The target is a plasmid stabilization protein from Sphingomonadales.

Target sequence: MGYRIVVTPEARDQLDAIYDYIAYAATPDIARQFTDGIVDRLAMLTDYPRTGSPRHDLRPGLRTLAYRRRVTIAFMVEEAAVVVIGFYYGGQDFETMLRDEQS

Starting nanobody: DVQLVESGGGLVQPGGSLRLSCAASGFIFRFNTMGWFRQAPGKEREFIGAIDGIVGETFYAISEKGRFTISRDNSKNTLYLQMNSLRPEDTAVYYCAKLYGYNVDSESDYDYWGQGTLVTVSS

This is the structural model for those sequences.
């Protein structure tokens, strides 16, 4: 049985913002195709949860995966689930945003 | 803005079938888990089932075994509930909802709701 994919509310808001940006900068159809590609990449995590790059330097247990060199997908692997905690579009300082200052 | 609009409710005889639709807009439909709930007169709102957008996995309340089928058409941003072998106890207002939290069967984890569509099962 593969891992369940869990998306945080913050990550959902971030993906919505990426969609809105691309739809404004290009077209809604291009935005939909781009975000559908992200969803397809997330579906792979059910079987390959330890893909991408471990980033324990930013937060214990953190992994990141690039999508088309434009979006960083941030996620954590738990016992039976992959928890997607953020989507960061190209120009964002995602490392500062992901650094665990609370721990 | 997020909008969910149910349709397809109405009066149907016992043993009949209905297909409910929920038109969604204002968010990335494919990305979001969607749920169906119902509320019969004088009862608490009850979870029927949900469908995940990433891989299309379905979840059903144990009580709805075999009679109801949830599906979605991501190209039309539409959620469906096929109800078969309807009974008078299925009379309720049926709601679609967008999951925000983690628990598919907890109504408090859903942040947007449709207005509801009334299904009446009566001869």

All structures and outcomes here are computed predictions, not measurements, and real binding may differ.

Problem: The starting design, our first parent, has no reliable pose on the target, so the contacts of its CDR1 residue R30 are unknown. Can the R30→Y mutant out-bind it?

Solution: No, it is predicted to fall short. The mutant has no reliable pose either, so contacts cannot explain the drop.

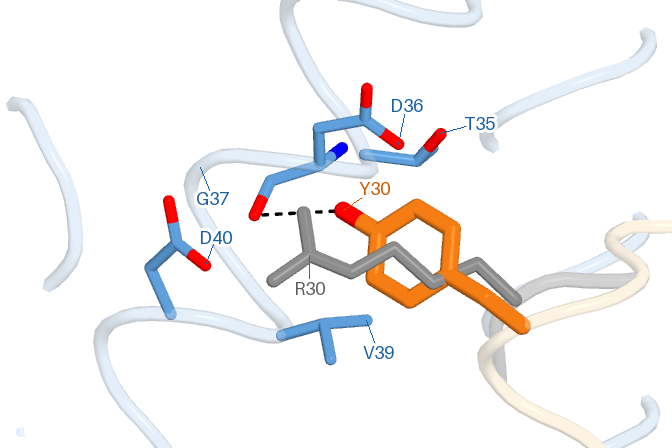
R30→Y near target D36, V39 and D40, with the old side chain gray, the new one orange and target residues blue. Each close-up shows one of several predicted models, with close polar atoms joined by dashes; only those that persist from model to model count as bonds in the text.

Problem: Next door in CDR1, F31 also has no defined partners. Does F31→T make the binder stick better?

Solution: No, predicted binding stays roughly where it was, and the parent is kept. T31 only grazes target R12, L15 and V39, perhaps being too short to bury much surface.

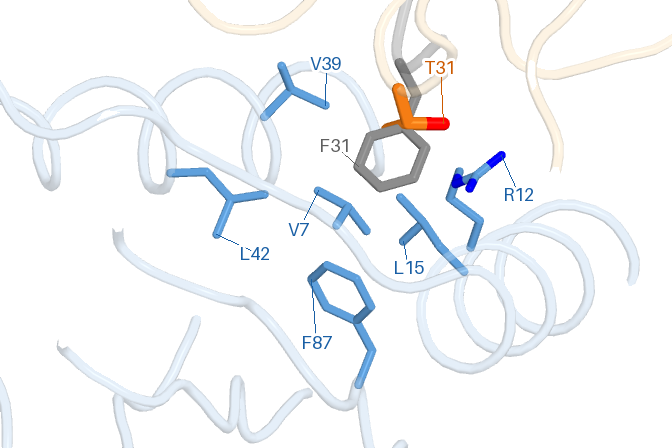
F31→T near target R12, L15 and V39.

Problem: The contacts of Y100 and Y102 in CDR3 are likewise unknown. Could Y100→K + Y102→R weaken the interaction?

Solution: Unlikely; the pair is predicted to strengthen it, and this mutant becomes the parent. The binder now adopts a defined pose, yet neither new residue touches the target consistently. Their contacts do not explain the gain, and neither mutation can take the credit alone.

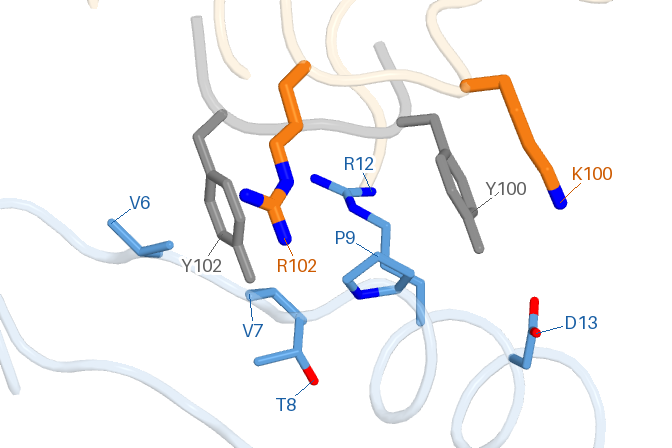
Y100→K + Y102→R near target V6, P9 and R12.

Problem: In this parent, binder R30 rests against target D36 and V39 and forms a salt bridge with D40. Does R30→W give better affinity?

Solution: No, predicted affinity is far poorer. The defined pose is lost, probably because a bulky, neutral ring cannot replace arginine's pairing with the acidic patch.

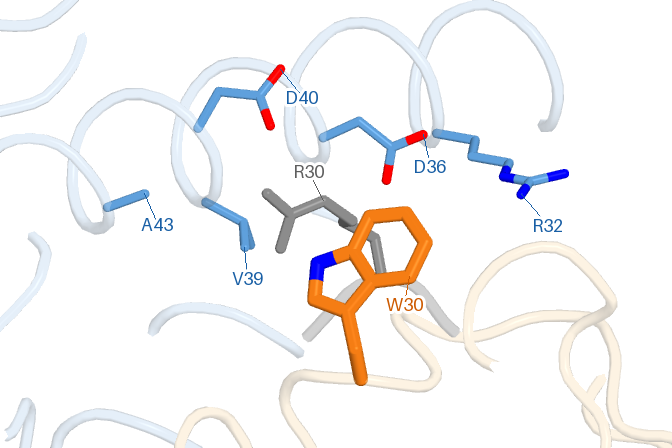
R30→W near target D36, V39 and D40.

Problem: R30→A trims the side chain that meets target D36, V39 and D40 to a methyl group. Would that be a gain or a loss?

Solution: A large predicted loss, with no dependable pose. Alanine should cause no crowding, which suggests that arginine's reach and charge matter in themselves.

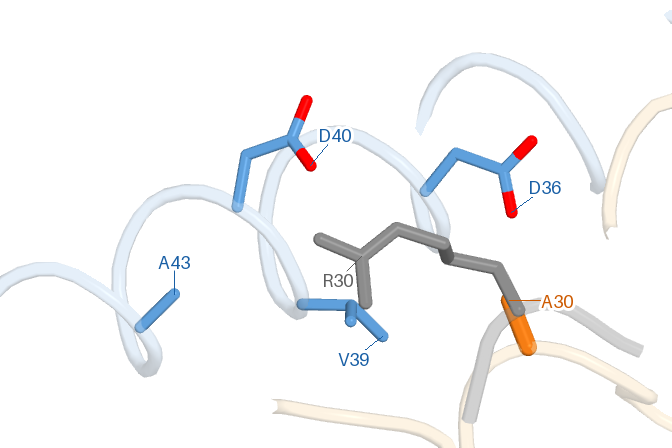
R30→A near target D36, V39 and D40.

Problem: Binder I54, in CDR2, nestles among target I5, V39, L42 and A43. Can the I54→T mutant out-bind the parent?

Solution: No, it is predicted to fall far short, and its placement becomes uncertain. Threonine is smaller and brings a hydroxyl, likely a poor match for this hydrophobic patch between strand and helix.

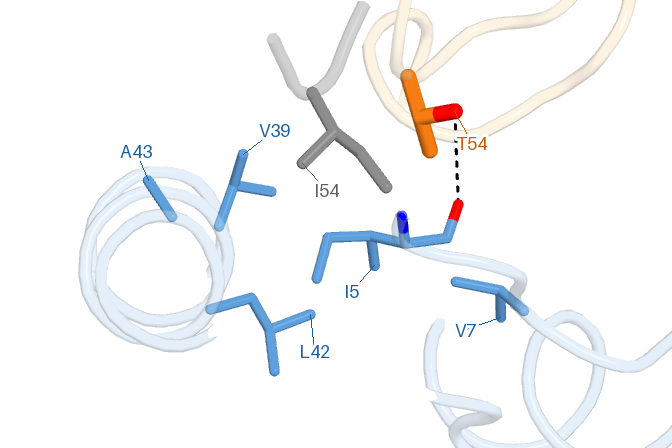
I54→T near target I5, V39, L42 and A43.

Problem: R30→Y returns, this time in a parent whose R30 contacts target D36, V39 and D40. Does it help the binder stick here?

Solution: No, it makes predicted binding much worse, leaving no clear pose. Tyrosine can donate a hydrogen bond, but its long, neutral ring apparently cannot serve the aspartates as arginine does.

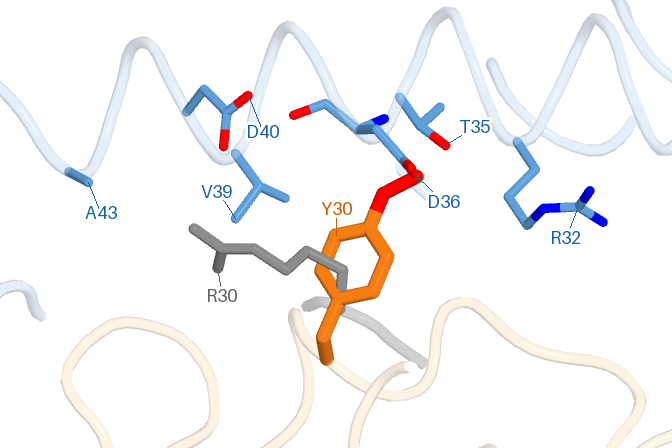
R30→Y near target R32, D36, V39 and D40.

Problem: Binder R30 pairs with target D40, while I54 sits against target I5, V39, L42 and A43. Could R30→G + I54→D weaken the interaction?

Solution: Yes, it is expected to weaken it greatly, and no reliable pose remains. Glycine removes the salt bridge and aspartate puts a charge against a greasy surface. Either could hurt, and their shares cannot be separated.

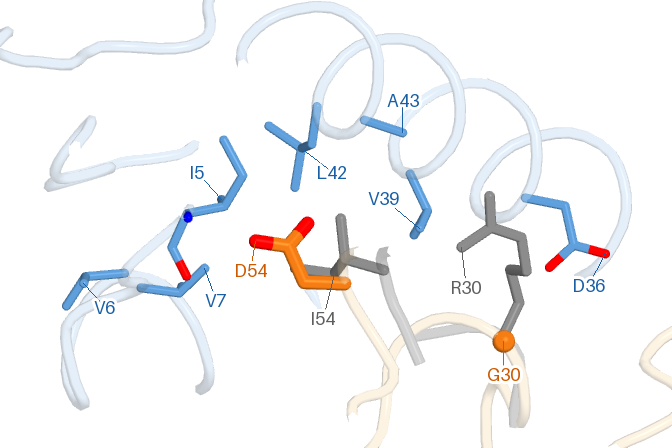
R30→G + I54→D laid onto the parent's pose, near target I5, D36, V39 and L42.

Problem: Besides meeting target D36 and D40, binder R30 leans on the target's hydrophobic V39. Does R30→L give better affinity than the parent has?

Solution: No, computed affinity is far poorer, and the binder has no settled position. Leucine might suit the valine, but it offers the aspartates neither charge nor hydrogen bonds.

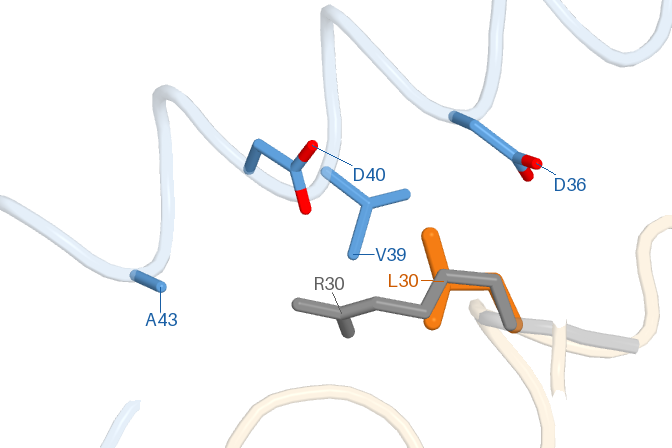
R30→L near target D36, V39 and D40.

Problem: Binder V55, in CDR2, lies against target A43. Would V55→T be a gain or a loss for binding?

Solution: A predicted gain, and the mutation is carried forward. T55 just brushes target T46. Threonine has nearly valine's shape, and its hydroxyl may suit a partly exposed edge, though so light a contact does not establish the cause.

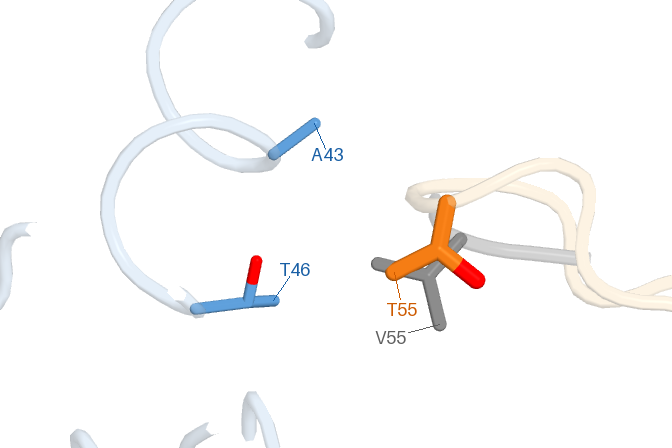
V55→T near target A43 and T46.

Problem: In the new parent, R30 still touches target D36 and V39 and bridges to D40. Can the R30→H mutant out-bind it?

Solution: No, it falls short in the prediction. The binder does keep a pose, with H30 hydrogen-bonding to target D36 and D40 and resting against D36 and V39. Mostly neutral histidine seems only a partial substitute for a charged arginine.

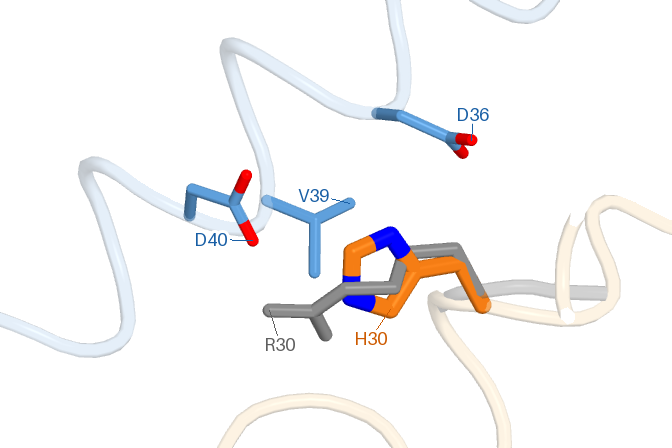
R30→H near target D36, V39 and D40.

Problem: Binder F31 now sits against target V7, R12, L15 and V39. Does F31→L make the binder stick better?

Solution: Yes, it greatly improves predicted binding, and this mutant becomes the parent. L31 keeps target V7, R12 and L15 but lets go of V39. Elsewhere, binder R30 gains a salt bridge with target D36, and framework residues N74 and N77 gain hydrogen bonds to target R32, the former a backbone bond. A smaller hydrophobic side chain may let the surrounding surfaces fit more closely.

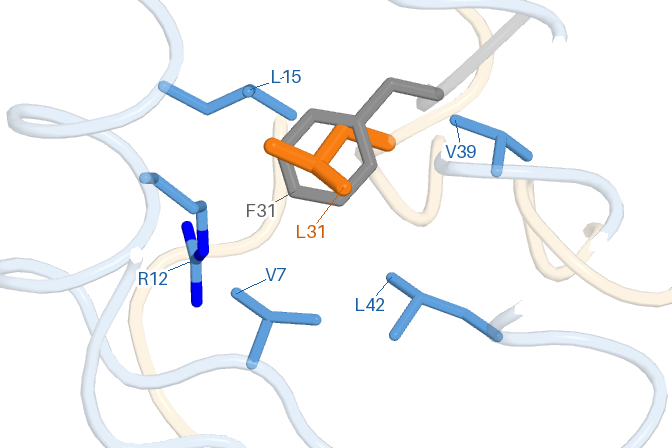
F31→L near target V7, R12, L15 and V39.

Problem: Binder S108, in CDR3, makes no lasting contact with the target. Could S108→E weaken the interaction?

Solution: Yes, it is predicted to. E108 finds no steady partner either, and the hydrogen bond from binder N77 to target R32 disappears. The effect is presumably indirect.

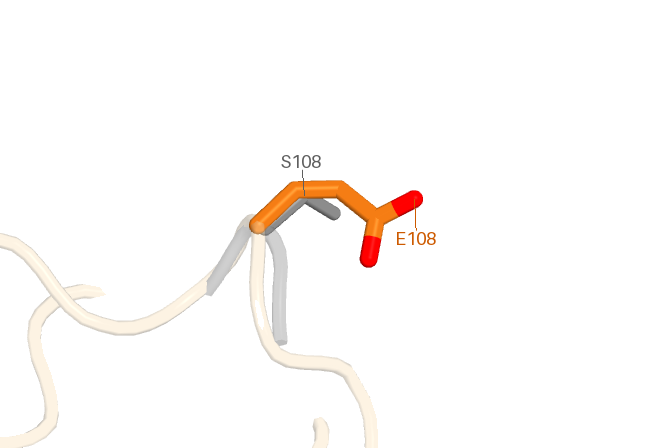
S108→E, with the parent laid onto the mutant's pose and no target residue close enough to draw.

Problem: Binder I28, in CDR1, presses against target L15, Y19 and T35, while T55 skims target I5 and T46. Does I28→T + T55→F give better affinity?

Solution: No, modelled affinity is far poorer, with no trustworthy pose. Threonine may give up hydrophobic packing at position 28, or phenylalanine may crowd position 55; the double mutant cannot tell us which.

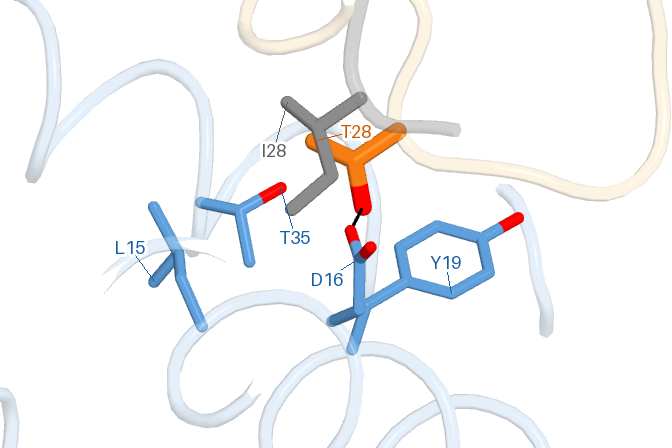
The I28→T mutation near target L15, Y19 and T35.

Problem: Binder E57, in CDR2, has no consistent target partner. Would the charge reversal E57→R be a gain or a loss?

Solution: A predicted loss. R57 gains no steady contact, and binder N77 loses its hydrogen bond to target R32. The contacts do not reveal how the change is passed along.

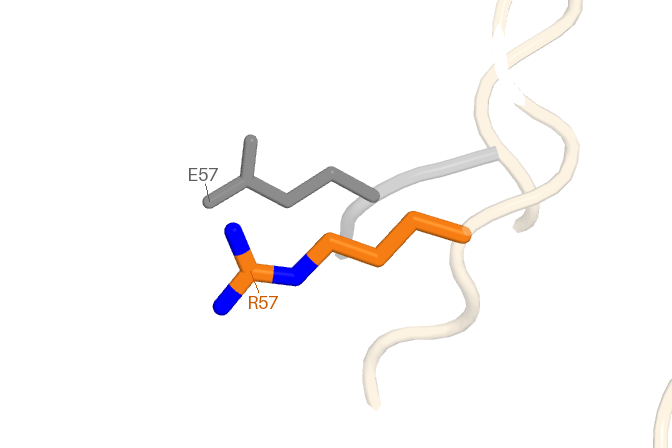
E57→R, with no target residue close enough to draw.

Problem: Binder N103, in CDR3, has no regular contact with the target. Can the N103→D mutant out-bind the parent?

Solution: No, the prediction is a tie, so the parent stays. D103 also lacks a steady partner, which may be why this similarly sized residue changes little.

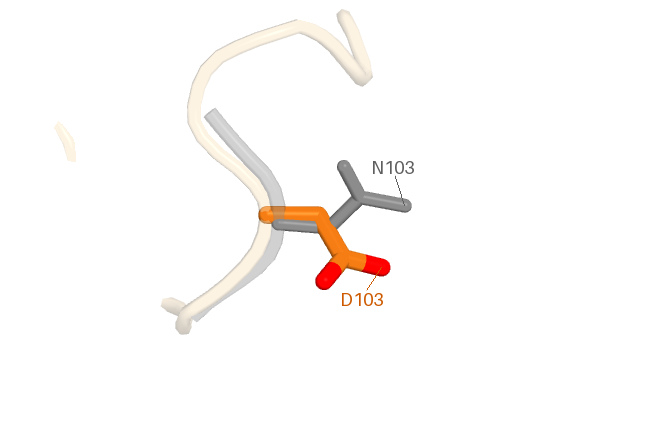
N103→D, with no target residue close enough to draw.

The best design overall carries F31→L + V55→T + Y100→K + Y102→R. It is predicted to bind far better than the start, with moderate confidence in the modelled interface.

Final nanobody: DVQLVESGGGLVQPGGSLRLSCAASGFIFRLNTMGWFRQAPGKEREFIGAIDGITGETFYAISEKGRFTISRDNSKNTLYLQMNSLRPEDTAVYYCAKLKGRNVDSESDYDYWGQGTLVTVSS

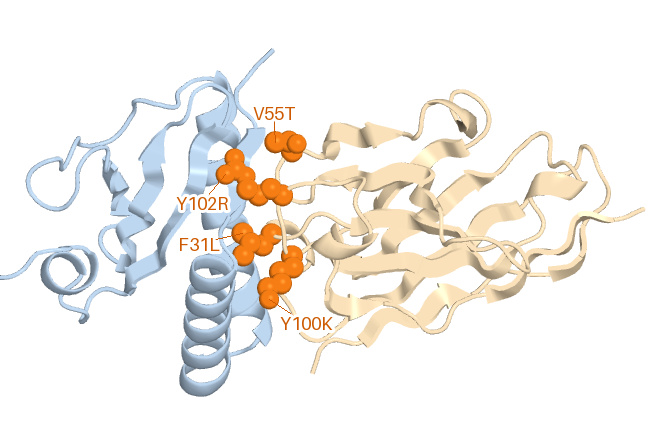
The final complex, with the target pale blue, the binder pale orange and the mutated side chains as orange spheres.

For this target, the predictions favor a long, positive side chain beside a cluster of aliphatic ones. Binder R30 forms salt bridges with target D36 and D40, and every replacement tried fares worse. I54 covers target I5, V39, L42 and A43, and I28 covers target L15, Y19 and T35, although I28 is never tested alone. At position 31, facing target V7, R12 and L15, leucine is strongly preferred to phenylalanine. At the edge, position 55 does better with threonine than valine.

Polar contacts surround this core. Target R12 hydrogen-bonds with binder N32 and makes backbone hydrogen bonds with L99 and K100, despite the like charge of binder K98 nearby. Target R32 engages framework N74 and N77. In the final model, K100 also rests on target P9, while R102 lies against target V6, makes a backbone hydrogen bond with R4 and forms a salt bridge with E78. These basic residues are favored as a pair over the original tyrosines.

The predictions argue against removing the charge at binder position 30, making position 54 polar, or combining a polar 28 with a bulky 55. They also counsel care away from the interface, where S108→E and E57→R each lower expected binding without steadily touching the target.